User: How can a helical binder cover a site that is mostly greasy helix surface, interrupted by serines and edged with charges? The target is a MazG putative catalytic core domain-containing NTP pyrophosphohydrolase.

Target: MEFKDLLKFIEVEDKRLTDFYNTYKEPEKKILGRTVKLSEELGELSNEILSHLSLQRKGKLENQKKDKLSEEFADMIITTLLVAKSMNIDIEKALEKKIKTIDGRY

Starting binder: GDIDEIINELEFMLILLDILQEALEPLMERYRKRIEDADDDDDDDDIEDYKEIIELAEDVIKKFQKAEKAIEKIIAELRKES

Computed backbone of the complex, before any changes:
Amino acid sequence: MEFKDLLKFIEVEDKRLTDFYNTYKEPEKKILGRTVKLSEELGELSNEILSHLSLQRKGKLENQKKDKLSEEFADMIITTLLVAKSMNIDIEKALEKKIKTIDGRY
Amino acid sequence: GDIDEIINELEFMLILLDILQEALEPLMERYRKRIEDADDDDDDDDIEDYKEIIELAEDVIKKFQKAEKAIEKIIAELRKES
Repeated sequence: MEFKDLLKFIEVEDKRLTDFYNTYKEPEKKILGRTVKLSEELGELSNEILSHLSLQRKGKLENQKKDKLSEEFADMIITTLLVAKSMNIDIEKALEKKIKTIDGRY
Repeated sequence: GDIDEIINELEFMLILLDILQEALEPLMERYRKRIEDADDDDDDDDIEDYKEIIELAEDVIKKFQKAEKAIEKIIAELRKES
């Protein structure tokens, strides 16, 4: 999947969520609701990262645990992009700017 | 390898969190200005919503910063094994 396909999915999903949750039709409530969701997922990701690090130190990191961490990161990326969409951030332009800055450091 | 892919995913997440943090400050400033400019005719429920958005955004920034520090530590540990 290319990044532009992901952004198209986010645009469609933003509209589906806005239509499904009537409260998301108001801009402030849309931003608030998605930011609360993101805050919840950051907590879950933090717990999964700590579990991953603990299991790695004990030599108990299994493929199933690696797959679960990857799924949590995918969920975080999607939710982060939905928050960005609700804030009207042009994420593609913001990423291009950041990537150029990072490449310039090397 | 699988470790390199996890590192790449973590680095992408750091970039996205940074972009959101850069956007949250002007967002909070816009709502702070709406509160400051409000007069007696403005709806009190709207003003309270603006205050709640600012407080939540501040909490999210703190959580982003904690997550970034944890992610950076994980990347460092994974690179030792890469």

Reply: It has to bury hydrocarbon without crowding the site or stranding polar groups. This binder presents two helices for the job. All structures and binding effects here are computed, and none is measured.

User: What do binder mutations E22N, Y31R and L56Y do?

Reply: They are predicted to impair binding, so the start remains the running best. Originally, E22 pairs with target K98, Y31 rests on target E28, and L56 covers target L32 and V36. The variant cannot be placed reliably, leaving the cause open.

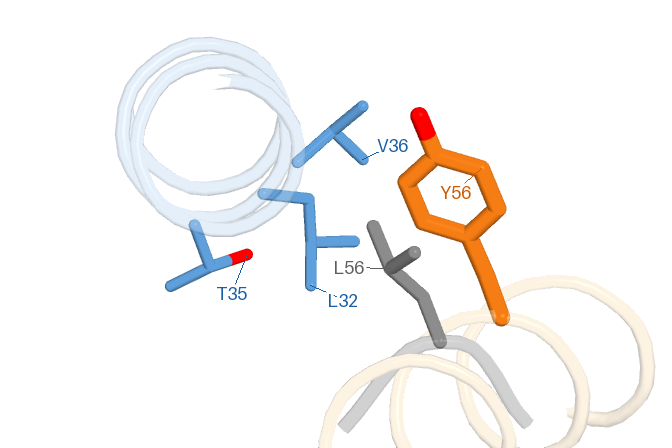
L56Y near target L32, T35 and V36, with the old side chain gray, the new one orange and target residues blue. Throughout, dashed lines are the polar contacts of just the one model drawn; the text goes by what most predictions agree on, which may be fewer bonds.

User: And F12L alone?

Reply: It is inferior by the score. In the first helix, F12 lies against target I77 and L95. Leucine may be too small there, though its placement is uncertain.

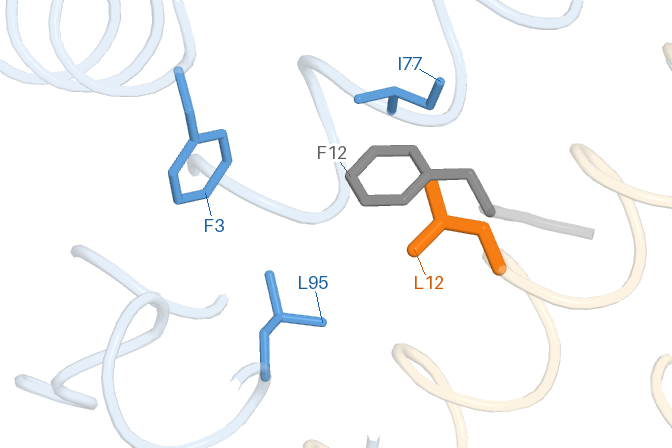
F12L near target F3, I77 and L95.

User: What about M13L, V60L and A70R?

Reply: This variant is predicted to improve binding and becomes the running best. L13 keeps methionine's contacts with target F73, M76 and I77. On the second helix, L60 adds target I31 to T35, and R70 reaches target L42, where alanine had no steady partner. Longer side chains may help, but the whole binder shifts, so credit cannot be assigned.

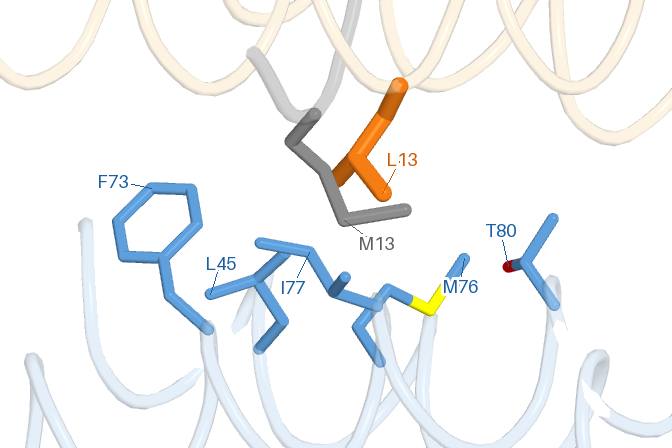
M13L near target F73, M76 and I77.

User: How does K63F fare?

Reply: It is about level by the score and is not kept. Lysine lies against target T35, while phenylalanine also covers target S39. The position apparently needs no charge.

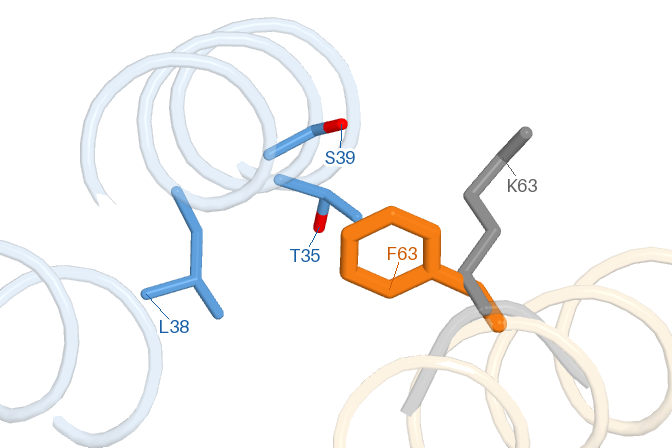
K63F near target T35, L38 and S39.

User: L10I, L16Y and L56F?

Reply: Together they are far inferior by the score. The original leucines meet target I49 and F73 (L10), T80, I91 and L95 (L16), and E28 and L32 (L56). Rings or altered branching may fit poorly, but no dependable arrangement emerges to show it.

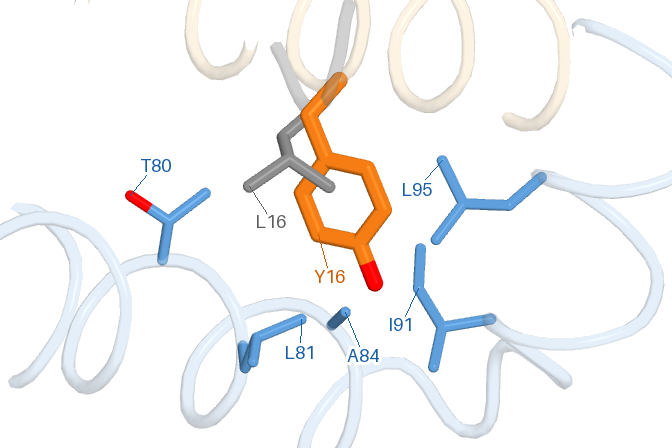
L16Y, laid onto the earlier pose, near target T80, I91 and L95.

User: What happens with E22L, L56H and R70H?

Reply: The combination is predicted to impair binding. L22 gives up the salt bridge to target K98, H56 only grazes target L32, and H70 trades packing on target L42 for a faint touch of S46. Any of these losses could matter.

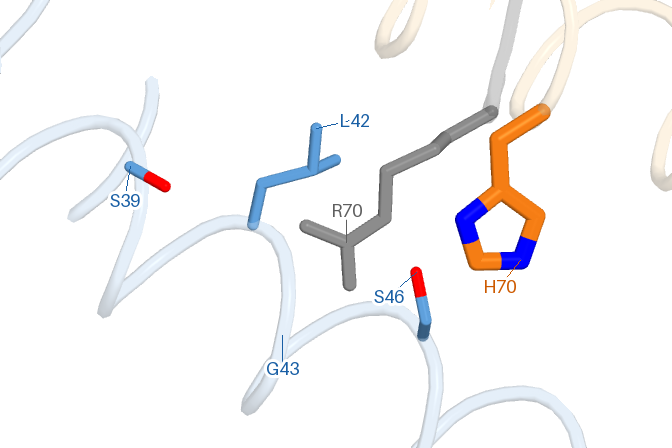
R70H near target L42 and S46.

User: And L78N?

Reply: By the score, it is inferior. Leucine, near the second helix's end, covers target I49 and L53, whereas asparagine just brushes L53. A polar amide probably suits this greasy patch poorly, and binder I6 and L10 also leave target I49.

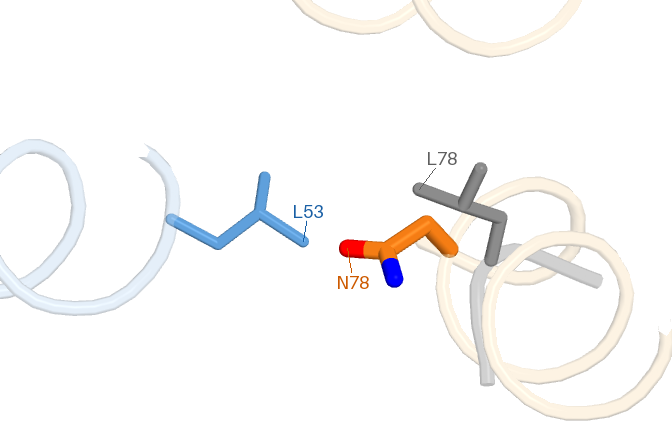
L78N near target L53, with the old binder laid onto the new pose.

User: What of I3V, I15F and R70N?

Reply: They are predicted to impair binding greatly. Beforehand, I3 touches target L53, I15 lies along target K98 and I102, and R70 meets target L42. The new binding geometry is too uncertain to single out a cause.

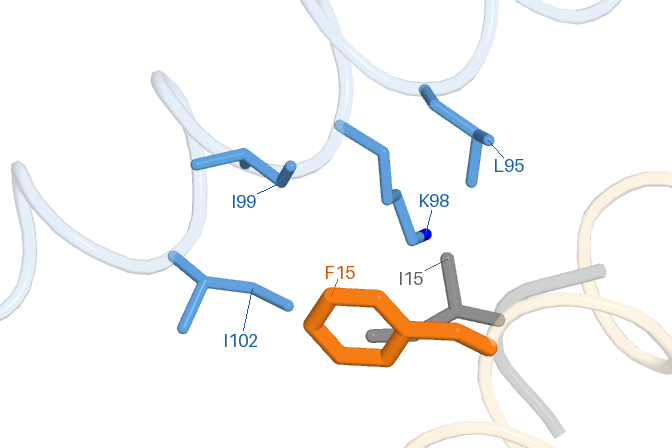
I15F near target K98 and I102.

User: L16N, L24F and R70K?

Reply: This variant is far inferior by the score. It replaces side chains touching target T80, I91 and L95 (L16), M87 (L24) and L42 (R70). Burying asparagine in place of L16 could be costly, but there is no trustworthy placement to confirm that.

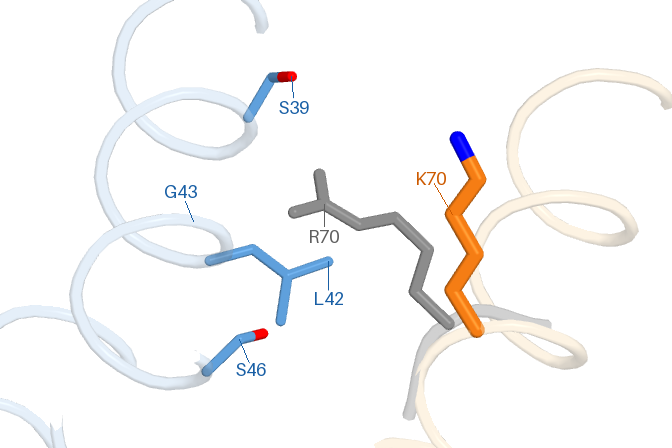
R70K, laid onto the earlier pose, near target L42 and S46.

User: How about I71F?

Reply: It is predicted to improve binding greatly and becomes the running best. Isoleucine touches target L42, and the ring extends to target S46 too, plausibly filling spare room. Elsewhere, binder D2 gains a hydrogen bond to target H52 and L27 meets target M87, while I6 and L13 leave target F73.

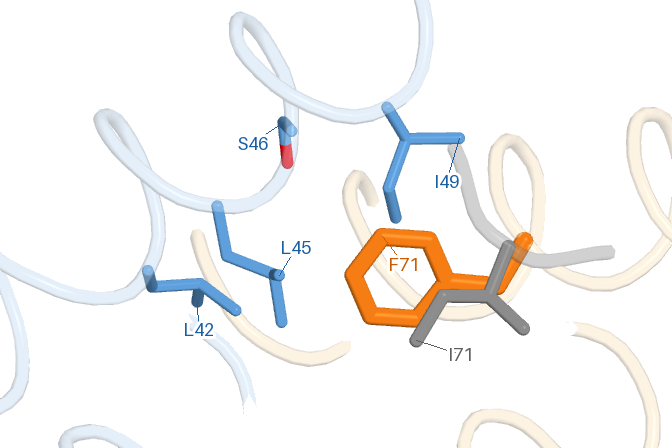
I71F near target L42 and S46, with the old binder laid onto the new pose.

User: Now E9G, K63Q and E81Q?

Reply: Predicted binding is essentially unchanged, and they are not kept. Q63 preserves the hydrogen bond that lysine now makes to target S39. G9 nearly loses target F73, and Q81 drops the salt bridge to target R57, suggesting neither contact is critical.

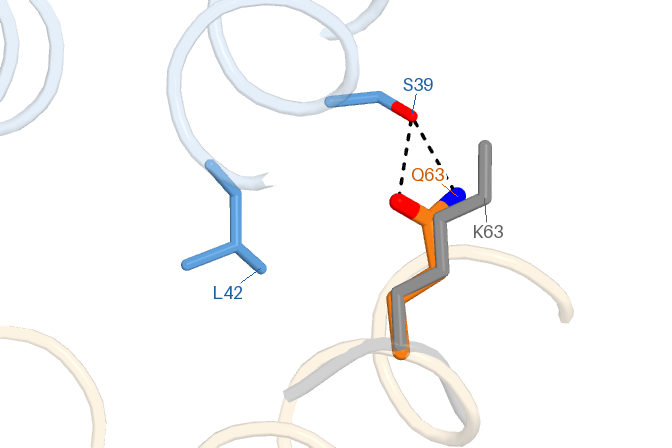
K63Q near target S39 and L42.

User: And K80A?

Reply: The two designs are comparable by the score, so lysine stays. Neither side chain holds a lasting contact with the target, which probably explains the indifference.

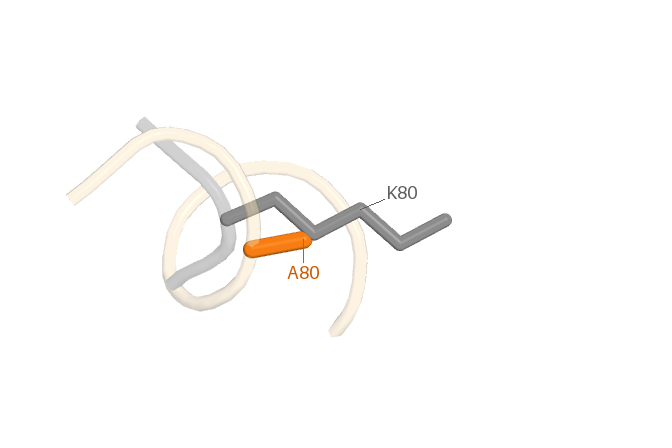
K80A, with no target residue close enough to draw.

User: What about D2L, Y31R and R70G?

Reply: The prediction is for greatly impaired binding. L2 loses the hydrogen bond to target H52, and G70 abandons target S46, arginine's current partner. R31 forms a salt bridge with target E28, but binder R34 loses its own. Glycine may also destabilize the helix.

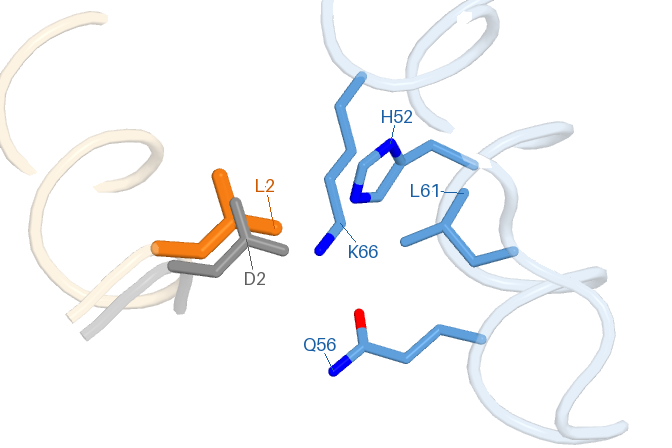
D2L near target H52, L61 and K66.

User: F12W, I53L and L56F?

Reply: By the score, this set is far inferior. W12 moves from target I77 to I99, and F56 keeps target L32 but loses V36. L53 retains target E28 and L32. The larger rings may fit badly, though neither is tested alone.

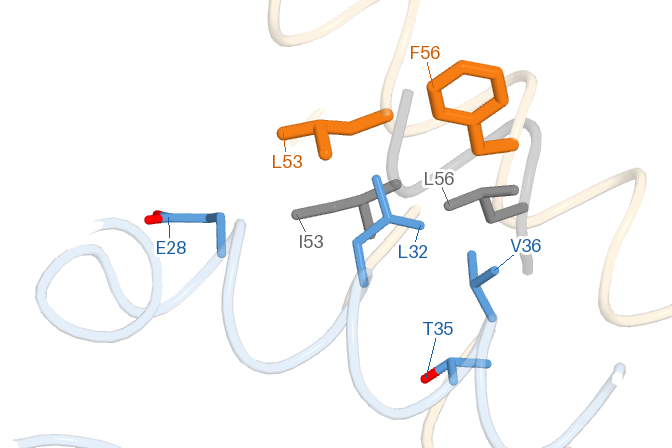
L56F and I53L near target E28, L32 and V36.

User: What do I6W, L27Y and L60I do?

Reply: They are predicted to impair binding severely. W6 adds target H52 and F73 to L69, but Y27 leaves target M87 and scarcely reaches I31. I60 keeps target T35 while exchanging L38 and S39 for V36. Tryptophan's wider coverage evidently does not rescue the set.

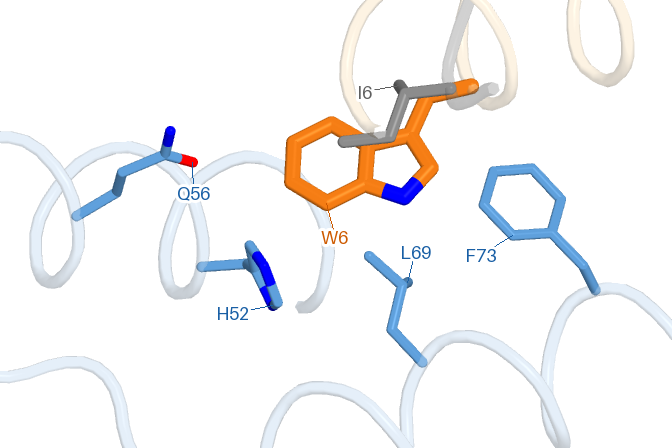
I6W near target H52, L69 and F73.

User: And K63V?

Reply: It is far inferior by the score. Lysine's hydrogen bond to target S39 gives way to glancing contact with S39 and L42, and binder D49 loses its salt bridge to target K29. Since phenylalanine and glutamine were tolerated, valine's short reach or poor helix propensity is a likelier cause than lost charge.

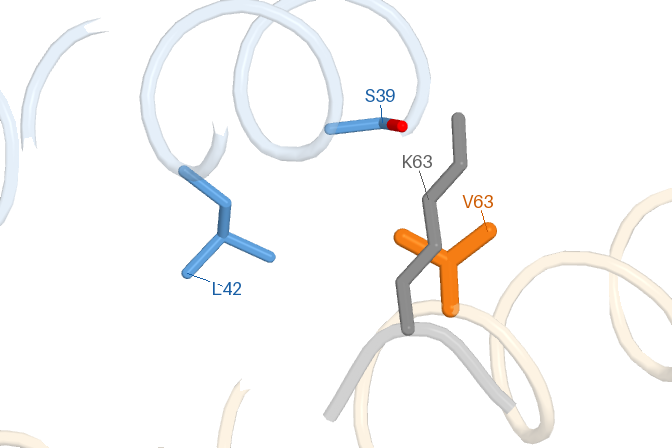
K63V near target S39 and L42.

User: How do E9S, Y31I and E52D fare?

Reply: They are predicted to impair binding. S9 still touches target F73. I31 on the binder packs against target E28 without tyrosine's hydrogen bond, and the shorter D52 no longer reaches target L32. Either loss might contribute.

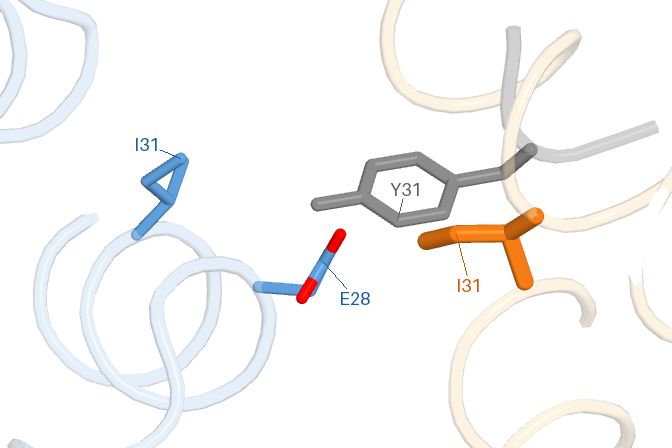
Y31I near target E28 and I31.

User: What about I3N, L27M and L56E?

Reply: This variant is superior by the score and becomes the running best. N3 hydrogen-bonds to target Q56, which isoleucine only skimmed. Flexible M27 keeps target M87 and adds I31. E56 retains leucine's contacts with target L32 and V36, presumably through its methylenes. Binder E77 also gains a salt bridge to target R57. The individual contributions remain unresolved.

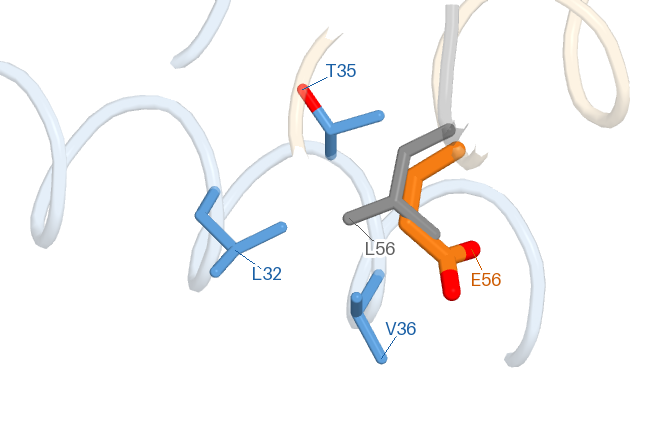
L56E near target L32, T35 and V36.

User: Which design is best overall?

Reply: That one, carrying I3N, M13L, L27M, L56E, V60L, A70R and I71F. It is far superior to the start by the score, with a confidently predicted interface.

Final binder: GDNDEIINELEFLLILLDILQEALEPMMERYRKRIEDADDDDDDDDIEDYKEIIEEAEDLIKKFQKAEKRFEKIIAELRKES

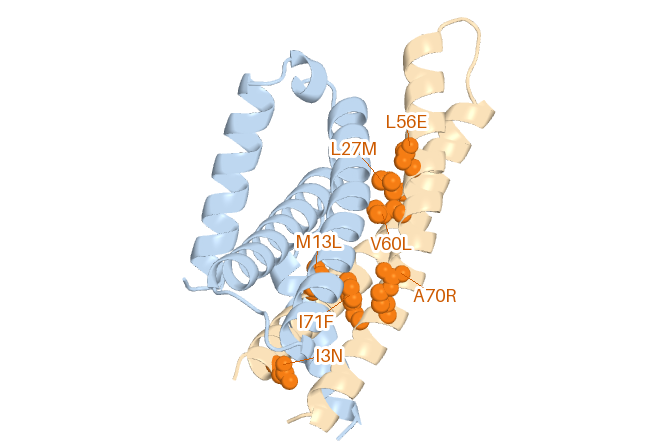
The final complex, with the target pale blue, the binder pale orange and side chains that differ from the start as orange spheres.

User: So what does this target want from a binder?

Reply: The predictions favor a fitted hydrophobic face on both helices. On the first, F12, L13, I15, L16, I19, L20, L24 and M27 cover the target from M76 to I102. On the second, L60, F64 and F71 follow target T35 to I49. Single mutations support phenylalanine over leucine at 12, phenylalanine over isoleucine at 71, and leucine over asparagine at 78. Position 63 accepts lysine, glutamine or phenylalanine, but not valine.

Around that face, the favored design places polar partners: N3 for target Q56, D18 and E22 for target K98, and Y31 and R34 for target E28.

The predictions argue against adding bulk indiscriminately. Every variant with a ring at 56, or with L16, Y31 or R70 replaced, falls behind, although those warnings all come from combined mutations.